A lone tyrosine is the only aromatic residue at this site on an NAD-dependent epimerase/dehydratase family protein from Bacteroidota. It sits on a strand, near a helix that offers both acidic and hydrophobic side chains.

The target sequence is: MKYLVTGGAGFIGSNIAEELLRRGENVRILDNFATGKRENIADIKPSLEKEGKGEHFNKLEVVEGDIRSYHIVRDAVDGVDFILHQAALPSVPRSVKDPLTTDEVNVAGTLNVLNAAKDCRVKRIVYPVK

The starting minibinder, 76 residues long, is: SQREGLRAILEAHREYGVDIWLIIDFPEDDDDVYVYVRFDMDPDTDADIDEIARILYAAFKEFFGDNVRVRIEVVN

Modelled complex:
Amino acid sequence: MKYLVTGGAGFIGSNIAEELLRRGENVRILDNFATGKRENIADIKPSLEKEGKGEHFNKLEVVEGDIRSYHIVRDAVDGVDFILHQAALPSVPRSVKDPLTTDEVNVAGTLNVLNAAKDCRVKRIVYPVK
Amino acid sequence: SQREGLRAILEAHREYGVDIWLIIDFPEDDDDVYVYVRFDMDPDTDADIDEIARILYAAFKEFFGDNVRVRIEVVN
């Protein structure tokens, strides 16, 4: 199966991606790297190698992009069976934005994922809040 | 609206520590969309889950139309 993990460069998202790769699934990560770390993705390969599954890392595709862009989201969702929606848009400091404005931006990104999933006929979306 | 539903989820999590799982199924041979919402909450929380649920029903009906089936579950 093919999985899209939004926020896959975050702590939780990268561990999800690693587990899916360990199981032999195809994984696409979509992350804007505002809070996600490339090290979290890079650390997957040696972890798989310790279990003799280093070749499973070849099933990983990393896409840098922001869920606020529908075009980026639609391209990332295309051909995917399942979406694990982990992305939260980064908080800005309180001196710049209030929490309600941040919530509206996160809602827009999540709506893009839902619309793309419907348009691309994905089978399931899972969105754990947090 | 759709935005109100997602906003309510984010606010419930932030203010009351309610963990929320949203699962949406798009079956290949069925025009219906199946939405499962699970609230995992501390028994001490005083969040108004019934109001959040009403907002979510309205939002998903608006987004998916009459073809949506919504199931809401509270676990602890």

The binder pairs its first strand with the target's strand around Tyr127, lays its first helix across the target's Asp103, Glu104, Val107 and Leu111, and gathers phenylalanines around the target's Lys118. Every residue numbered above 76 is the target's, and every change is made in the binder. Each step starts from the parent sequence, the best design so far. All structures and binding effects here are computed, and only experiments could confirm them.

We begin with aspartate in place of Arg14, a first-helix residue salt-bridged to the target's Asp103, and leucine in place of Phe64, which rests against Lys118 from the second helix. The predicted effect on binding is unfavorable. Asp14 finds the target's Arg94 instead, Leu64 holds no steady contact, and Ile23 leaves Val126. The new bridge apparently cannot repay these losses, so the parent sequence stays.

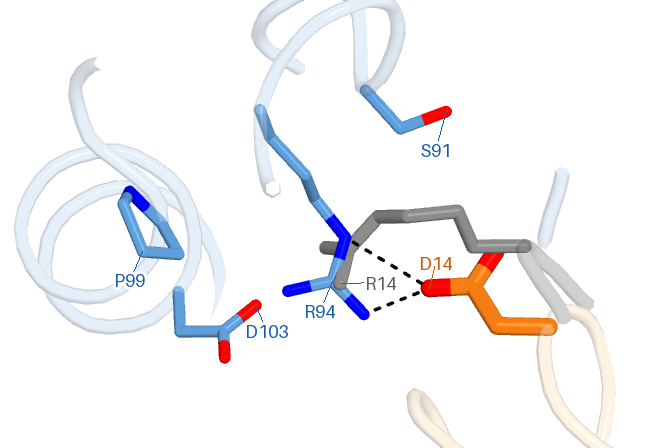
Aspartate in place of Arg14, with the old side chain gray, the new one orange, and target residues including Arg94 and Asp103 blue. The close-ups each come from a single predicted structure, whose polar contacts are dashed; some don't hold up in repeat predictions, and the text doesn't count them.

Next come alanine in place of Leu6, which nestles among the target's Val107, Thr110 and Leu111, and tyrosine in place of Glu28, a loop residue grazing Lys123. The variant is predicted to bind less tightly than the parent sequence. Ala6 reaches only Val107, Tyr28 has no lasting partner, and Arg3 loses its salt bridge to Glu104. Lost hydrophobic packing is a plausible cause, though neither change is tested alone.

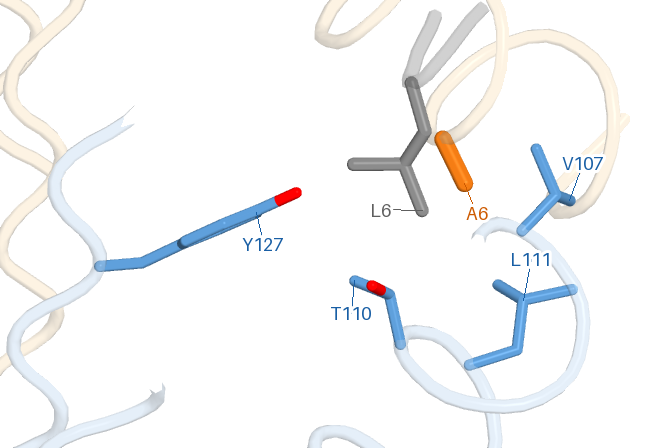
Alanine in place of Leu6, beside the target's Val107, Thr110 and Leu111.

Threonine in place of Asp32 and histidine in place of Lys61 alter a loop and the second helix, at positions with no steady target contact. The pair likely wins on predicted binding, and both are carried forward. Neither new residue engages the target, although Arg7 now also packs against Glu104. The contacts do not really explain the gain.

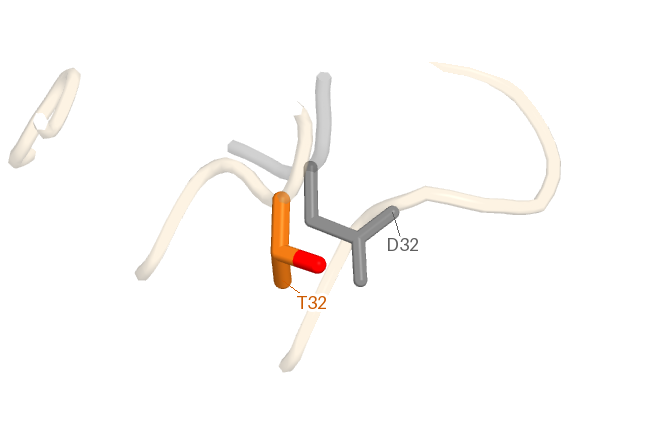
Threonine in place of Asp32, with no target residue near enough to draw.

In the first helix we then have lysine in place of Arg7, the salt-bridge partner of the target's Glu104, and tyrosine in place of Ile9, which leans on Val129. Together they greatly hinder modelled binding. Lys7 switches to Asp103, and Tyr9 turns to Tyr127, hydrogen bonding to its backbone. Arg3, Leu10 and His13 all lose contacts, suggesting that the helix sits less well as a whole.

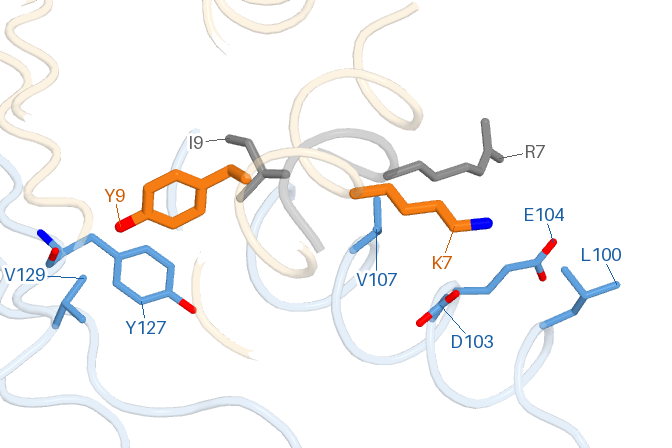
Lysine in place of Arg7 and tyrosine in place of Ile9, near the target's Asp103, Glu104, Tyr127 and Val129.

Valine in place of Ile20 shortens a strand residue that both packs against the target's Val129 and pairs with its backbone. The computed effect is favorable, and valine joins the parent sequence. The backbone bond survives without the packing. Elsewhere, Phe26 trades Ile125 for Ala117, Phe63 gains a backbone hydrogen bond to Lys118, and Arg3 loses its bridge to Glu104. Perhaps the smaller side chain, still well suited to a strand, lets the binder settle differently.

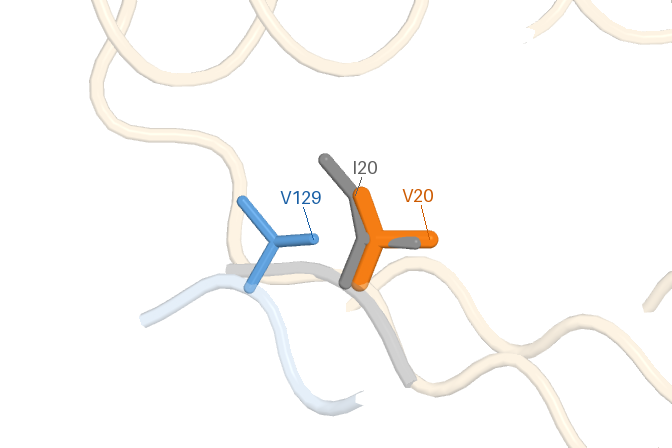
Valine in place of Ile20, next to the target's Val129.

Next door, asparagine in place of Asp19 neutralizes a residue lying against the target's Lys130. This variant is expected to bind about as tightly as the parent sequence, which is retained. Asn19 keeps the contact, so the negative charge seems to contribute little.

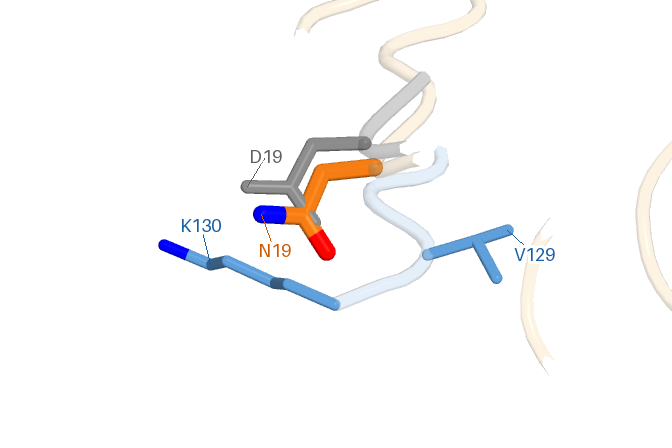
Asparagine in place of Asp19, by the target's Val129 and Lys130.

Valine in place of Leu22 trims the strand residue that meets the target's Tyr127 through both packing and backbone pairing. It likely ties on predicted binding, and leucine stays. Both interactions persist, though Phe26 slips off Ala117, so a smaller hydrophobic residue appears adequate here.

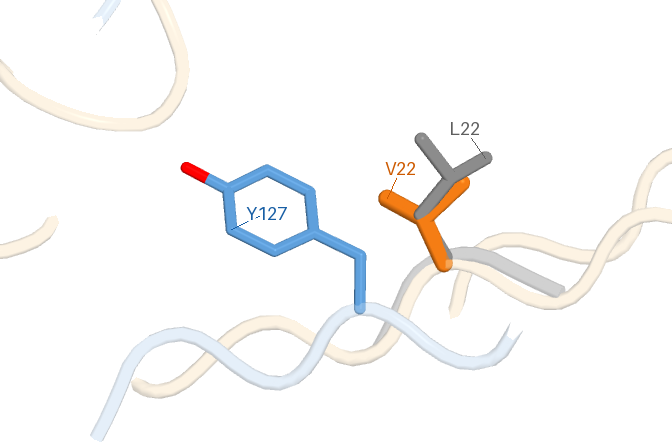
Valine in place of Leu22, against the target's Tyr127.

Lysine in place of Arg14 keeps a positive charge on the partner of the target's Asp103. For this binder, the change hinders computed binding. Lysine still makes the salt bridge, while Gln2 loses touch with Leu114. Arginine's broad guanidinium group may hold the acid in a better geometry, but the contacts alone do not establish that.

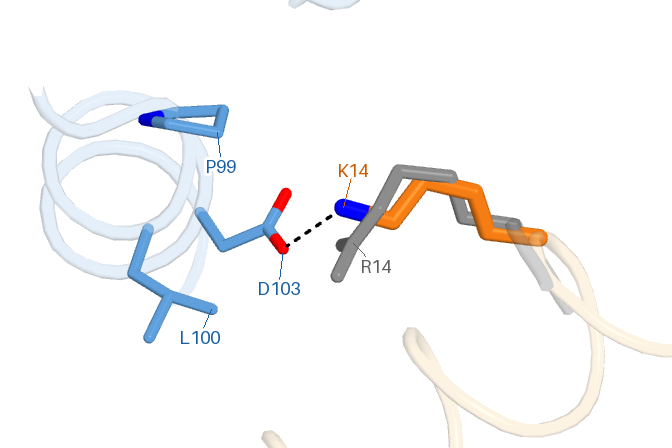
Lysine in place of Arg14, near the target's Pro99, Leu100 and Asp103.

Tyrosine in place of Leu10 enlarges a first-helix residue resting on the target's Asp103. The prediction is unfavorable. Yet Tyr10 touches Asp103, Asn106, Val107, Tyr127 and Val129, and hydrogen bonds to Thr110 and Tyr127. Meanwhile Gln2 leaves Leu111 and Leu114, and Leu6 also leaves Leu114. The ring may win its contacts by levering the start of the helix away.

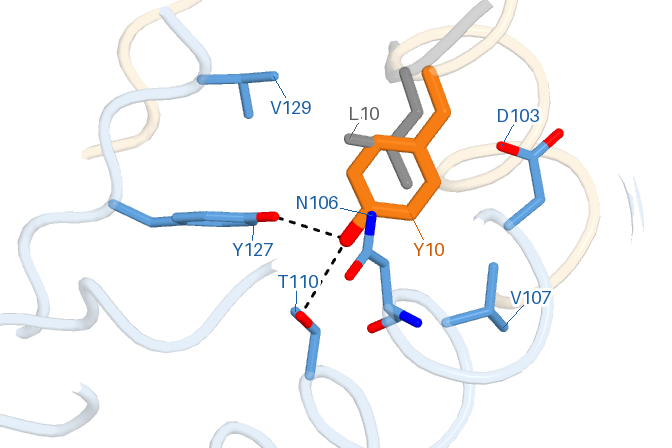
Tyrosine in place of Leu10, among target residues including Asn106, Thr110 and Tyr127.

The following step combines glutamate in place of Arg7, which bridges to the target's Glu104, with phenylalanine in place of His13, which touches Val129 and hydrogen bonds to the Lys130 backbone. The modelled complex is less tight than that of the parent sequence. Glu7 puts like charges together, and Phe13 keeps only Val129. Repulsion and the missing hydrogen bond could each contribute, despite new hydrogen bonds from Gln2, Tyr16 and Val20.

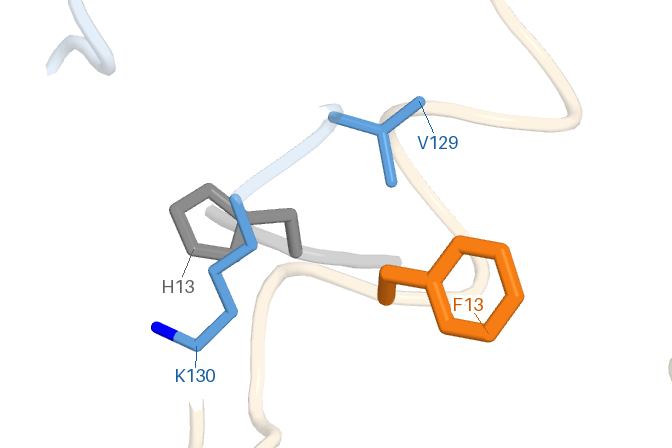
Phenylalanine in place of His13, beside the target's Val129 and Lys130.

Serine in place of Asp19 shortens the strand residue lying against the target's Lys130. The computed result is a likely tie, leaving the parent sequence unchanged. Ser19 only brushes Val129 and Lys130. Taken with asparagine, this suggests that little depends on this side chain.

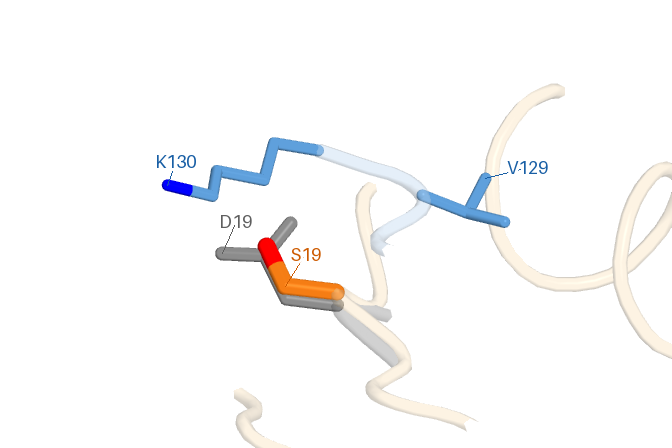
Serine in place of Asp19, near the target's Val129 and Lys130.

Now we have tyrosine in place of His13, the hydrogen-bond partner of the target's Lys130, and tryptophan in place of Phe26, a loop residue tucked against Ala117, Lys118, Arg121 and Val122. The pair severely hinders predicted binding. Tyr13 touches Lys130 without the hydrogen bond and loses Val129. Trp26 keeps its backbone pairing with Lys123 and exchanges Arg121 for Ile125, while Ile24 stops packing there. Either larger ring could be responsible.

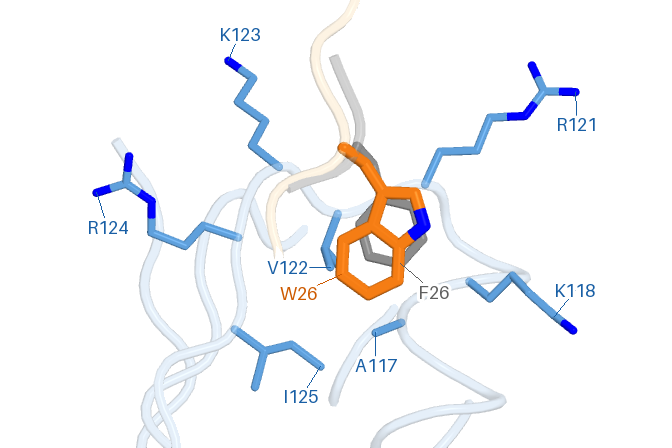
Tryptophan in place of Phe26, among target residues including Ala117, Lys118, Val122 and Ile125.

Leucine in place of Ile9 moves the branch point of a side chain packed against the target's Val129. The computed effect is strongly unfavorable. Leu9 scarcely reaches Val129, and Gln2 leaves Leu111 and Leu114, although Arg3 regains Glu104 and Phe26 regains Ile125. Since the two residues are isomers, shape probably matters more here than hydrophobicity alone.

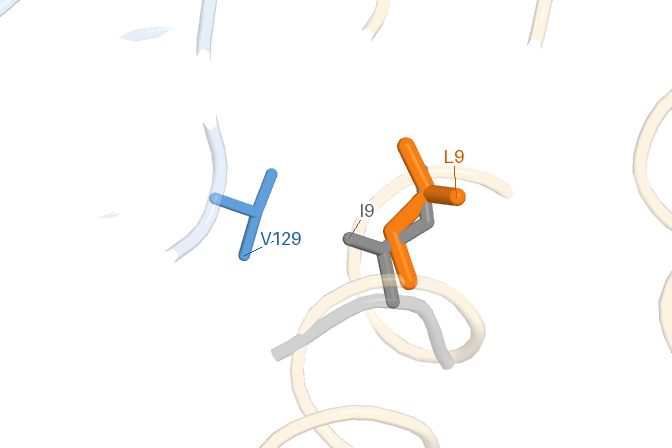
Leucine in place of Ile9, next to the target's Val129.

Glutamine in place of His13 removes the ring that lies against the target's Val129 and bonds to the Lys130 backbone. The variant is predicted to bind far less tightly. Gln13 touches both residues but lacks the hydrogen bond, and Gln2 and Leu6 come away from Leu114. Phenylalanine and tyrosine also miss that bond, so histidine seems to place its polar group particularly well.

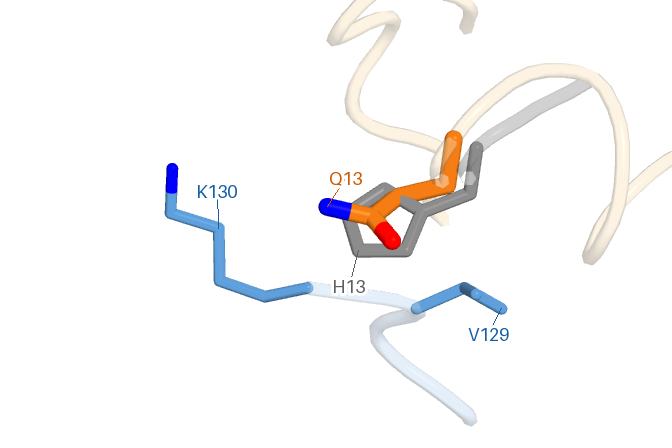
Glutamine in place of His13, by the target's Val129 and Lys130.

Alanine in place of Glu11 and threonine in place of Asp30 remove acids that only skim the target, at Asp103 and Arg121 respectively. They likely tie with the parent sequence on modelled binding and are not kept. Ala11 remains marginal, Thr30 has no steady contact, and Phe26 loses Ala117. Both positions look peripheral.

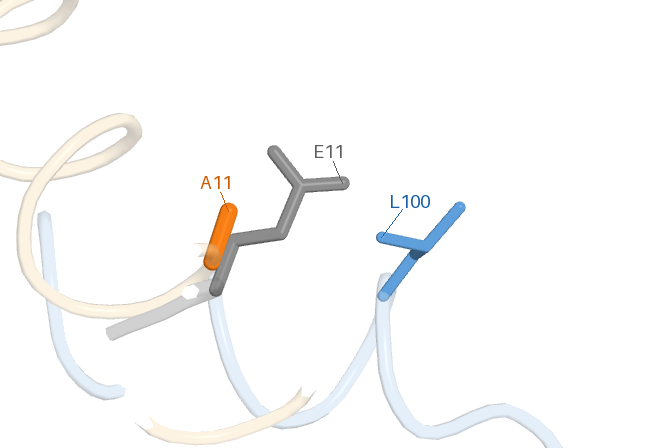
Alanine in place of Glu11, near the target's Leu100.

Aspartate in place of Glu11 keeps the charge but shortens this helix residue at the edge of the target's Asp103. The change is expected to hinder binding. Asp11 sits close to Asp103, probably creating a repulsion that the longer glutamate can avoid and alanine never faces.

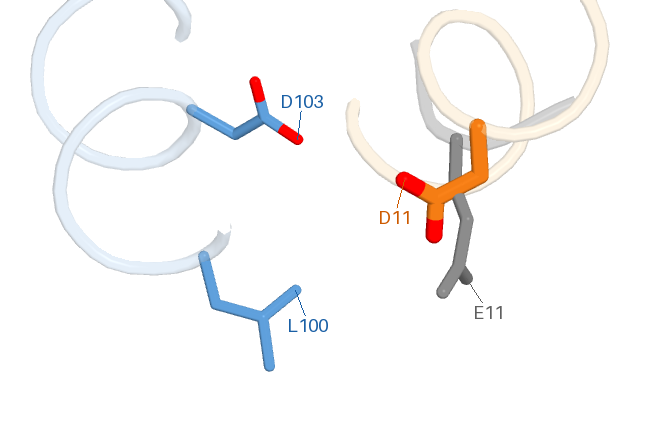
Aspartate in place of Glu11, beside the target's Leu100 and Asp103.

Methionine in place of Gln2 alters the start of the first helix, where glutamine lies on the target's Leu111 and Leu114. The predicted effect is favorable, and methionine enters the parent sequence. It touches the same leucines, which presumably suit a flexible nonpolar side chain better than an amide that must shed water.

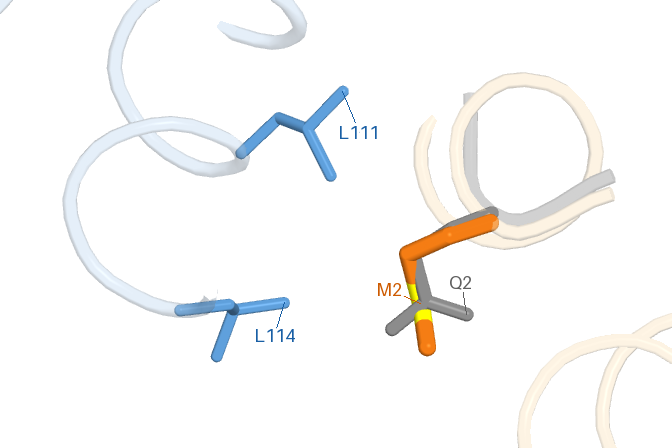
Methionine in place of Gln2, against the target's Leu111 and Leu114.

Isoleucine in place of Leu6 reshapes the contact with the target's Val107, Thr110, Leu111 and Leu114, while arginine in place of Leu22 alters the partner of Tyr127. The pair likely loses heavily on predicted binding and is dropped. The variant cannot be placed reliably on the target, so its contacts are unknown. A charge in hydrophobic surroundings and a beta-branched residue in a helix are both plausible causes.

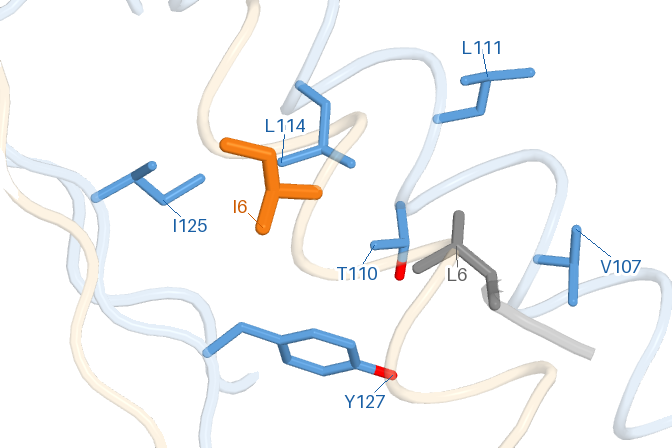
Isoleucine in place of Leu6, overlaid on the earlier design's pose near the target's Val107, Thr110, Leu111 and Leu114.

The best design overall carries Met2, Val20, Thr32 and His61, and is predicted to bind far better than the start, with a confidently modelled interface. Its sequence is: SMREGLRAILEAHREYGVDVWLIIDFPEDDDTVYVYVRFDMDPDTDADIDEIARILYAAFHEFFGDNVRVRIEVVN

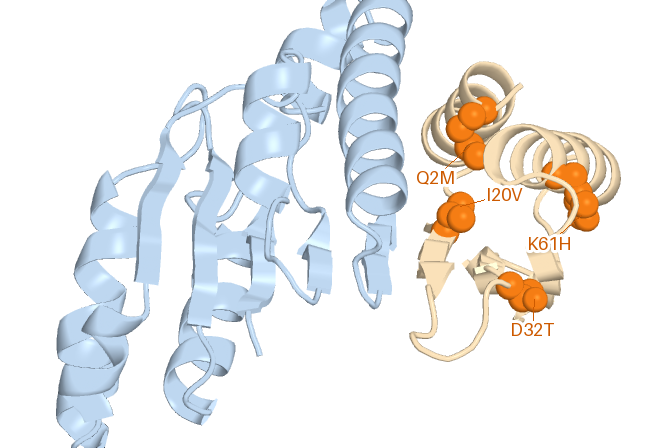
The whole final complex, with the target pale blue, the binder pale orange, and side chains that differ from the start as orange spheres.

The predictions favor a binder whose residues 20, 22, 24 and 26 pair with the target's backbone from Val129 to Lys123. Valine is preferred to isoleucine at 20, and leucine or valine serves at 22. The binder's Phe26, Phe63 and Phe64 surround the target's Lys118, though none is tested alone. Along the first helix, the favored residues are methionine at 2 for the target's leucines, isoleucine at 9 for Val129, leucine rather than tyrosine at 10, histidine at 13 for the Lys130 backbone, and arginine at 14 for Asp103. Leu6 and Arg7 also look worth keeping, on the weaker evidence of paired changes, while position 19 tolerates other small polar residues. The predictions argue against acids close to the target's Asp103 or Glu104, against large aromatic rings on the helix's contact face, and against assuming that a conservative change there is harmless.